The starting design is a nanobody of 117 residues set against bis(5'-nucleosyl)-tetraphosphatase (asymmetrical) from Clostridia. Its CDR3 loop supplies much of the interface, with support from CDR2, CDR1 and the framework. All structures and outcomes here are computed rather than measured, so real binding may differ.

Target sequence: MKYEISCGGVVFTRIEGKILYVIIKSLEGYYGFPKGHMEGNETEEQTALREIFEETGLKVKLLPGFKTIVEYPLPKKEGVTKRVIYFAAEYENQEITYQKEELHGVYLMTYEEAMDVFQFENNRRVLKKVNEFINNIKY

Starting binder sequence: EVQLVESGGGLVQPGGSLTLSCAASGFTFSTYYMAWYRQAPGKKRELVAFIYNKGRTRYMDSVKGRFTISRDNAKNSVYLQMNSLRAEDTAVYYCAAVEITSEELSWGQGTLVTVSS

Computed backbone of the complex, before any changes:
Amino acid sequence: MKYEISCGGVVFTRIEGKILYVIIKSLEGYYGFPKGHMEGNETEEQTALREIFEETGLKVKLLPGFKTIVEYPLPKKEGVTKRVIYFAAEYENQEITYQKEELHGVYLMTYEEAMDVFQFENNRRVLKKVNEFINNIKY
Amino acid sequence: EVQLVESGGGLVQPGGSLTLSCAASGFTFSTYYMAWYRQAPGKKRELVAFIYNKGRTRYMDSVKGRFTISRDNAKNSVYLQMNSLRAEDTAVYYCAAVEITSEELSWGQGTLVTVSS
């Protein structure tokens, strides 16, 4: 069994106490999270930080205590399983920048807005887990 | 092994209607979402309409109320009914199959729709 590994994050910010999530729209029209392949000797965290910066221009802080993994077989690559590792990541007071050649757009959305636009259940599951984590904080 | 064959494109006058069809084979149709994309000359390919495997639909804003996507899981087919056509709808229309978990796209060859007087 071979793995193709990507790392990324559910990126959020707080504006006037309200949580807003950073949602990318791919050139194919799909809403999702920033992520990409591990390179060289990177850790999972290093890959997530690099990919988030490359796709959104944001320098984020990964929240300790949260990591979730999504796995699925790749239909066009026999014997290969895709593994995506997602962190929860926060930023403050930064402008989003992105390459129009790579993405249709990058948007700030409430939880409800993101859940409404997601086409794929894995993204909904990941967002739900992050939203519960950051809202169920006992501190 | 996914095969998608579009048909139904052609020349139509503004205000007219066309129905595009896409016959699918080589995969379990009920485990895929289906979509129509279009690409006008000099423009990037854009999502027009999307239909979930259970039948819920989504549309780009400029076609809402004019276009209807539907699917027939028994016939492994997806359709795009286009009404009230405008010159800006002129494009090559592509059928796409979207694997639900991996999000991988497979494309048809495209069918040309020309809206002109």

Residues are numbered sequentially along each chain, not by an antibody scheme. CDR3 lies across the target's Tyr30, Phe120 and the stretch from Tyr72 to Lys76. The binder's Tyr33, in CDR1, also rests on Phe120, while its framework Tyr37 hydrogen bonds to the target's Tyr30 and the backbone of Glu28. CDR2 meets the target's Asp116, Val117 and Gln119. Each variant is made from the best design so far, the incumbent, and compared with it.

Were the binder to carry Arg58Leu, how would it fare? Likely worse than the starting design, which remains the incumbent. In CDR2, Arg58 lies against the target's Val117 and hydrogen bonds to the backbone of Asp116 and Val117. With leucine, no reliable pose emerges. A leucine side chain cannot make those bonds, which probably costs more than is gained by removing a positive charge near the target's Arg124.

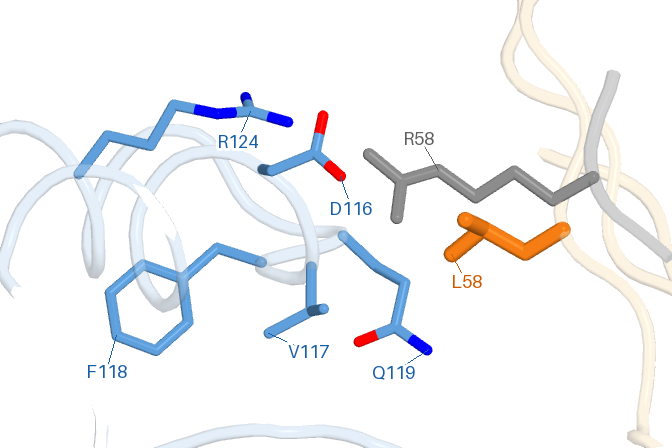
Arg58Leu, with the old side chain in gray, the new one in orange, and target residues including Asp116, Val117 and Arg124 in blue. Only one of the repeated predictions is pictured each time, with dashes for its possible hydrogen bonds; the text counts only contacts that most of the models share.

Does Glu103Leu hurt binding? Yes, it is predicted to, and glutamate stays. This CDR3 residue sits against the target's Phe120. Leucine might seem a natural partner for an aromatic ring, yet the variant cannot be placed on the target with confidence. The position may need a polar tip as well as carbons that can lie against the ring.

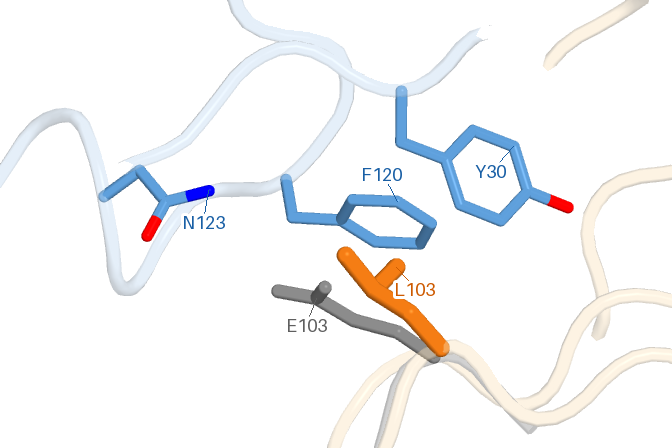
Glu103Leu laid onto the incumbent's pose, near the target's Tyr30, Phe120 and Asn123.

Is binding up, down or flat after Glu104Thr? Down, by prediction, so the incumbent stands. Glu104 in CDR3 leans on the target's Pro75, and with threonine the binding arrangement becomes uncertain. A short, branched side chain may lack the reach to meet this target loop.

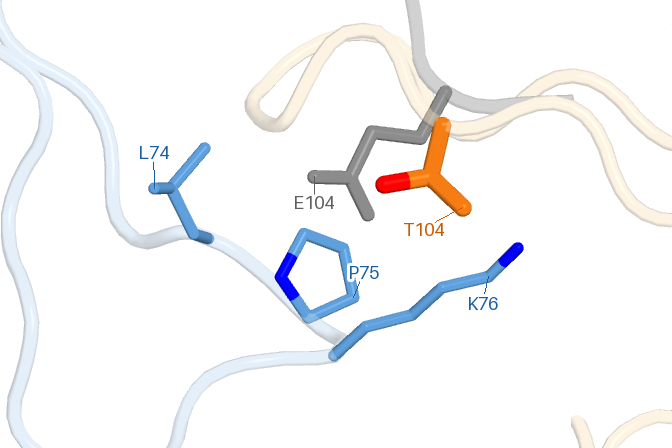
Glu104Thr laid onto the incumbent's pose, beside the target's Leu74, Pro75 and Lys76.

Assume Ile100Pro is introduced. Is binding predicted to drop? No, it is predicted to rise greatly, and this variant becomes the incumbent. Both residues only graze the target's Phe120. Elsewhere in CDR3, Glu103 gains contact with the target's Tyr30 as Val98 loses it. That exchange hardly explains so large a gain. Proline restricts the backbone, so it may hold the loop in a shape suited to the target.

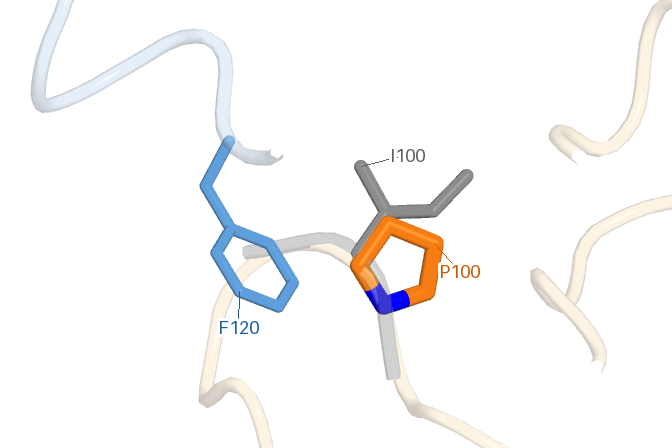
Ile100Pro beside the target's Phe120.

Would passing over Phe50Gly with Ser102Asp mean missing a better binder? No, predicted binding falls steeply, and neither replacement is kept. In the incumbent, Phe50 of CDR2 presses on the target's Gln119, and Ser102 of CDR3 nestles against its Tyr72 and Pro75. The variant has no dependable pose. Glycine removes an aromatic surface, while aspartate brings a charge to a largely nonpolar patch, and either could be responsible.

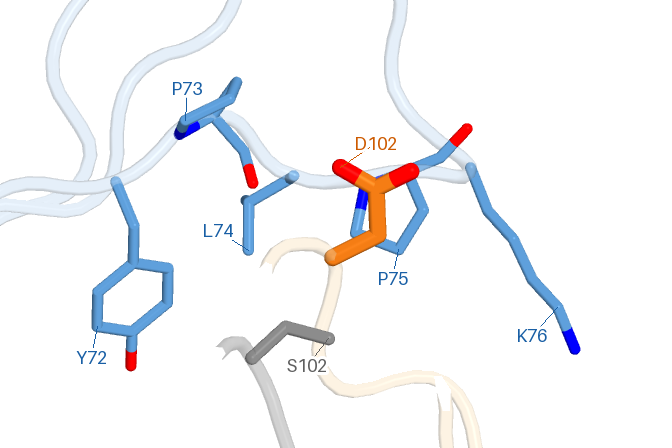
Ser102Asp, with the variant laid onto the incumbent's pose, beside the target's Tyr72 to Lys76.

How would a binder carrying Phe50Gln and Glu103Ile fare? Likely far worse than the incumbent, which stays. Before the change, Phe50 meets the target's Gln119, and Glu103 its Tyr30 and Phe120. Afterward, the binder's placement is too uncertain to read contacts from. The result agrees with the earlier setbacks involving these positions, but cannot divide the blame between them.

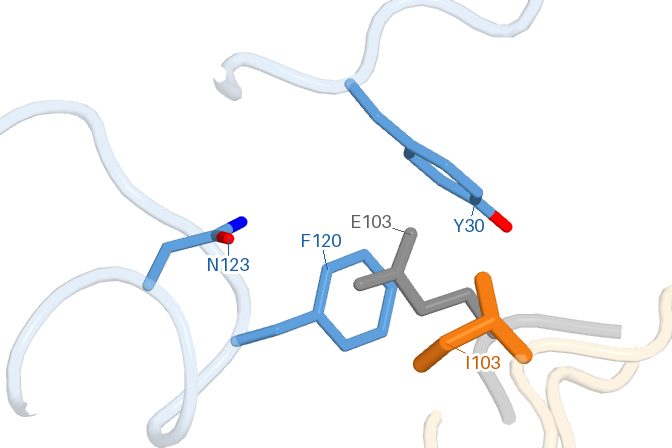
Glu103Ile, with the variant laid onto the incumbent's pose, near the target's Tyr30, Phe120 and Asn123.

Does Leu105Ile hurt binding? No, it is predicted to help, and it joins Pro100 in the incumbent. Both isomers lie against the target's Glu28 and Tyr30 from this CDR3 position. What changes is the company around Tyr30: the binder's Phe50 now touches it, the hydrogen bond from Tyr37 seen in the starting design reappears, and Glu103 loses contact. The altered side chain shape may let the binder settle better around this ring.

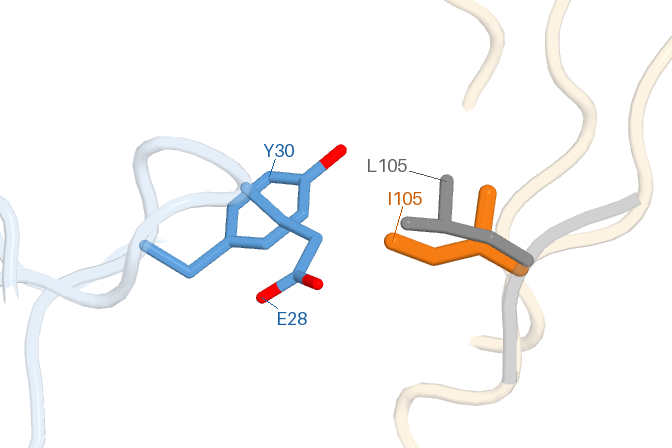
Leu105Ile beside the target's Glu28 and Tyr30.

Up, down or flat: where does binding go after Tyr52Asn? Up, in the prediction, and the replacement is carried forward. Tyr52 in CDR2 rests on the target's Gln119, whereas asparagine makes no lasting contact with the target. The contacts do not explain the gain, though a bulky ring here may hinder the fit of its neighbors.

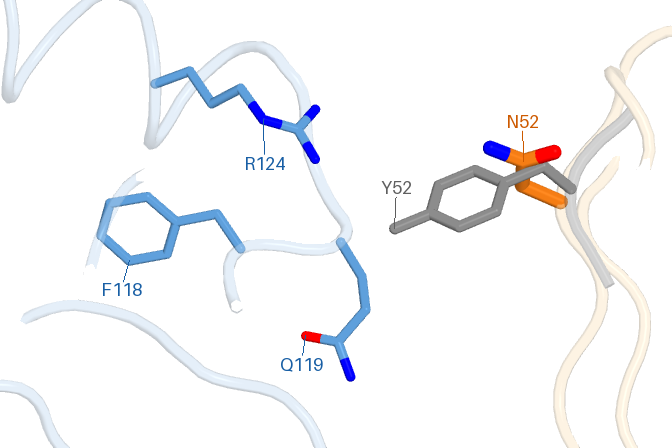
Tyr52Asn near the target's Phe118, Gln119 and Arg124.

Suppose Glu99Met is introduced. Is binding expected to drop? Yes, sharply, so glutamate is retained. In the incumbent this CDR3 residue only brushes the target's Pro75 and Phe120, and methionine does the same. However, the binder's Thr101 loses its contact with the target's Tyr72. This suggests an indirect effect, with glutamate perhaps supporting the shape of the loop.

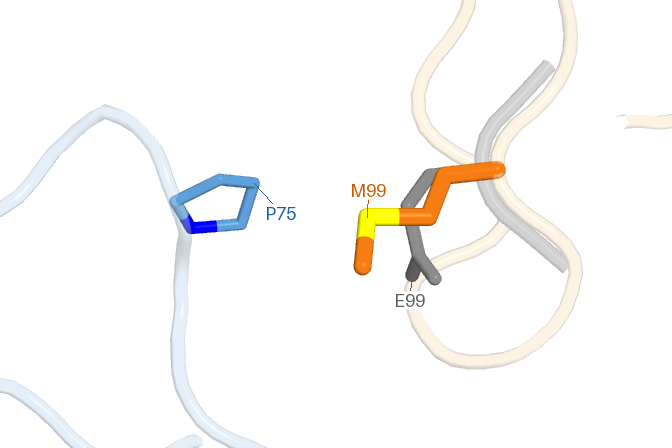
Glu99Met beside the target's Pro75.

Would leaving out Ser102Thr mean missing a better binder? No, it is predicted to bind about the same, and serine stays. Threonine keeps the contact with the target's Tyr72 but not with Pro75, and the binder's Glu104 also comes away from Pro75. The site seems to tolerate another small hydroxyl side chain without profiting from the extra methyl group.

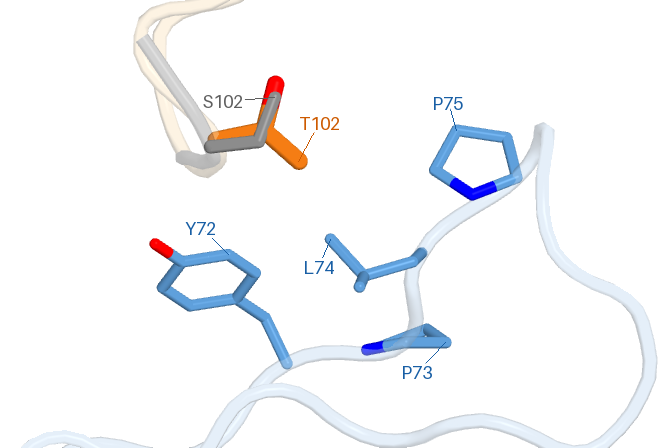
Ser102Thr beside the target's Tyr72, Pro73, Leu74 and Pro75.

Were the binder to carry Ser102Phe, how would it compare? Likely far worse than the incumbent, which is unchanged. An aromatic ring could in principle stack on the target's Tyr72 or Pro75, where serine sits, but no trustworthy pose results. Given that threonine is tolerated, the likeliest reading is that there is too little room for phenylalanine.

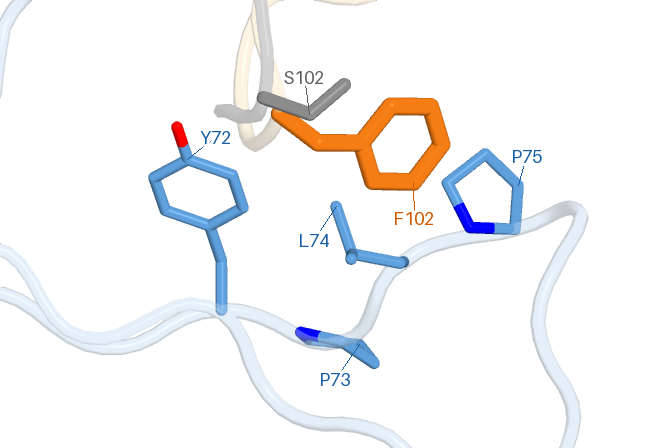
Ser102Phe with the target's Tyr72, Pro73, Leu74 and Pro75.

Do Arg58Gln and Ser106Trp together hurt binding? No, they are predicted to help, and both enter the incumbent. Gln58 gives up arginine's hydrogen bond to the target's Asp116 backbone and its packing against Val117. It keeps the bond to the Val117 backbone and the contact with Gln119, to which it now also hydrogen bonds. In CDR3, Ser106 scarcely reaches the target's Lys76, whereas tryptophan covers both Pro75 and Lys76, and the binder's Glu104 gains a hydrogen bond to the Lys76 backbone. A broad indole suits a proline ring and a lysine's carbon chain, just as one amide suits another, so either replacement or both may account for the gain.

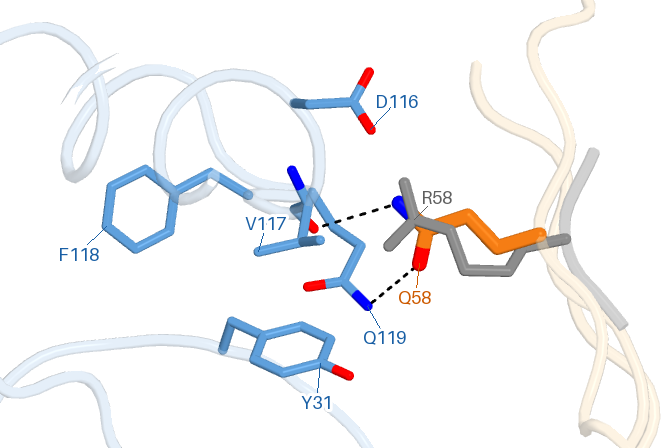
Arg58Gln among target residues including Asp116, Val117 and Gln119.

Is binding up, down or flat after Arg56Asn with Gln58His? Down, as modelled, and the pair is set aside. Arg56 in CDR2 forms a salt bridge with the target's Asp116 and hydrogen bonds to its backbone, while the shorter, neutral asparagine holds no steady contact. His58 merely skims Asp116, without glutamine's bonds to Val117 and Gln119. Losing this polar network probably explains the decline, though the share of each replacement is unknown.

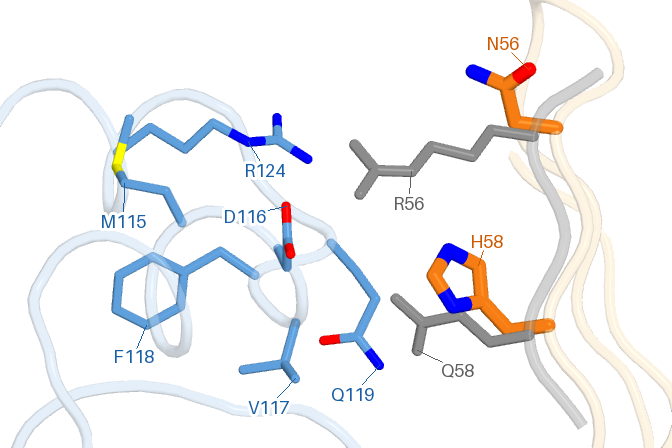
Arg56Asn and Gln58His near target residues including Asp116, Val117, Gln119 and Arg124.

Assume Glu104Leu is introduced. Is binding predicted to drop? Yes, and the incumbent stands. Leucine lies against the target's Pro75 and Lys76, but cannot make glutamate's hydrogen bond to the Lys76 backbone. The binder also loses the backbone bond from Ile105 to Lys76 and the contact of Glu99 with Pro75, although its Tyr37 gains packing against the target's Tyr30. Taken with the threonine result, this suggests that the position needs both length and a polar end.

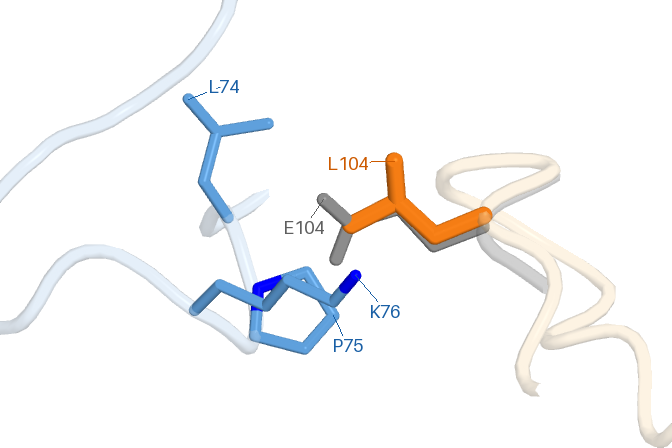
Glu104Leu beside the target's Leu74, Pro75 and Lys76.

Would skipping Ile105Asp mean missing a better binder? No, predicted binding declines, and isoleucine stays. Aspartate preserves the binder's backbone hydrogen bond to the target's Lys76 but loses the contact with Glu28. A new contact between the binder's Glu104 and the target's Leu74 does not make up the difference. A carboxylate is plausibly unwelcome near the negative charge of Glu28.

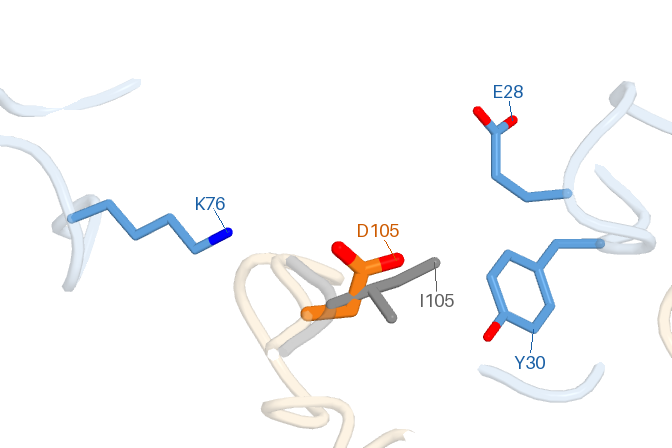
Ile105Asp near the target's Glu28, Tyr30 and Lys76.

How would the binder fare with Ile105Gln? Likely on par with the incumbent, which keeps its place. Glutamine also leaves the target's Glu28 and retains the backbone bond to Lys76, but it lies against Tyr30 and hydrogen bonds to it. The trade appears even, suggesting that aspartate's trouble is its charge or short reach more than polarity itself.

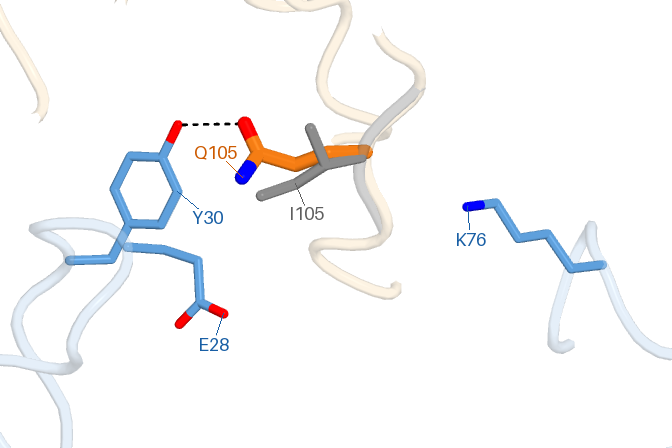
Ile105Gln near the target's Glu28, Tyr30 and Lys76.

Does Glu103Tyr with Trp106Met hurt binding? Yes, the predicted loss is large, and neither is kept. Tyr103 holds on to the target's Phe120, adds contact with Tyr72 and hydrogen bonds to Asn122. Met106, however, loses tryptophan's hold on Pro75 and Lys76. The binder's Thr101 and Ser102 also part from Tyr72, and its Glu99 from Pro75. Tyrosine may displace its neighbors, the missing indole may loosen the loop, or both may happen.

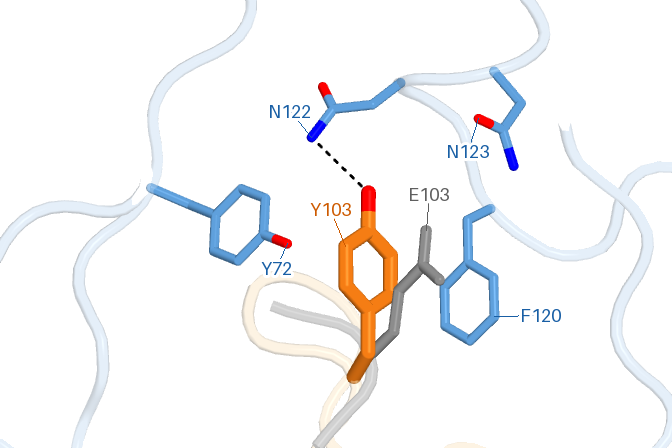
Glu103Tyr among the target's Tyr72, Phe120, Asn122 and Asn123.

The best design overall carries Tyr52Asn, Arg58Gln, Ile100Pro, Leu105Ile and Ser106Trp. It is predicted to bind far better than the starting design, and its interface is modelled with confidence.

Final binder sequence: EVQLVESGGGLVQPGGSLTLSCAASGFTFSTYYMAWYRQAPGKKRELVAFINNKGRTQYMDSVKGRFTISRDNAKNSVYLQMNSLRAEDTAVYYCAAVEPTSEEIWWGQGTLVTVSS

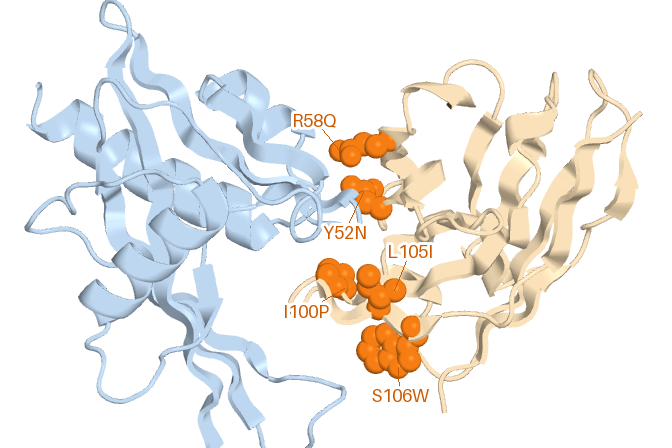
The whole final complex, with the target in pale blue, the binder in pale orange and the side chains that differ from the start as orange spheres.

Against this target, the predictions favor a CDR3 that fits closely along Phe120 and the stretch from Tyr72 to Lys76. In the binder, that means proline at 100, a small hydroxyl residue at 102, and glutamate at 99, 103 and 104, where hydrophobic replacements fare worse. Isoleucine or glutamine suits 105. Tryptophan at 106 covers the target's Pro75 and Lys76, although its benefit is seen only alongside another replacement.

Outside CDR3, the favored design sets long hydrogen bond donors, Arg56 and Gln58, against the target's Asp116, Val117 and Gln119, and has asparagine in preference to tyrosine at 52. It keeps the aromatic Phe50 against the target's Tyr30 and Gln119. The binder's Tyr33 on the target's Phe120, Tyr37 on Glu28 and Tyr30, and Leu47 on Gly29 complete the interface, though no variant tests them. The predictions argue against bulk at 102, aspartate at 105, and trading side chains that hydrogen bond to the target's backbone for purely nonpolar ones.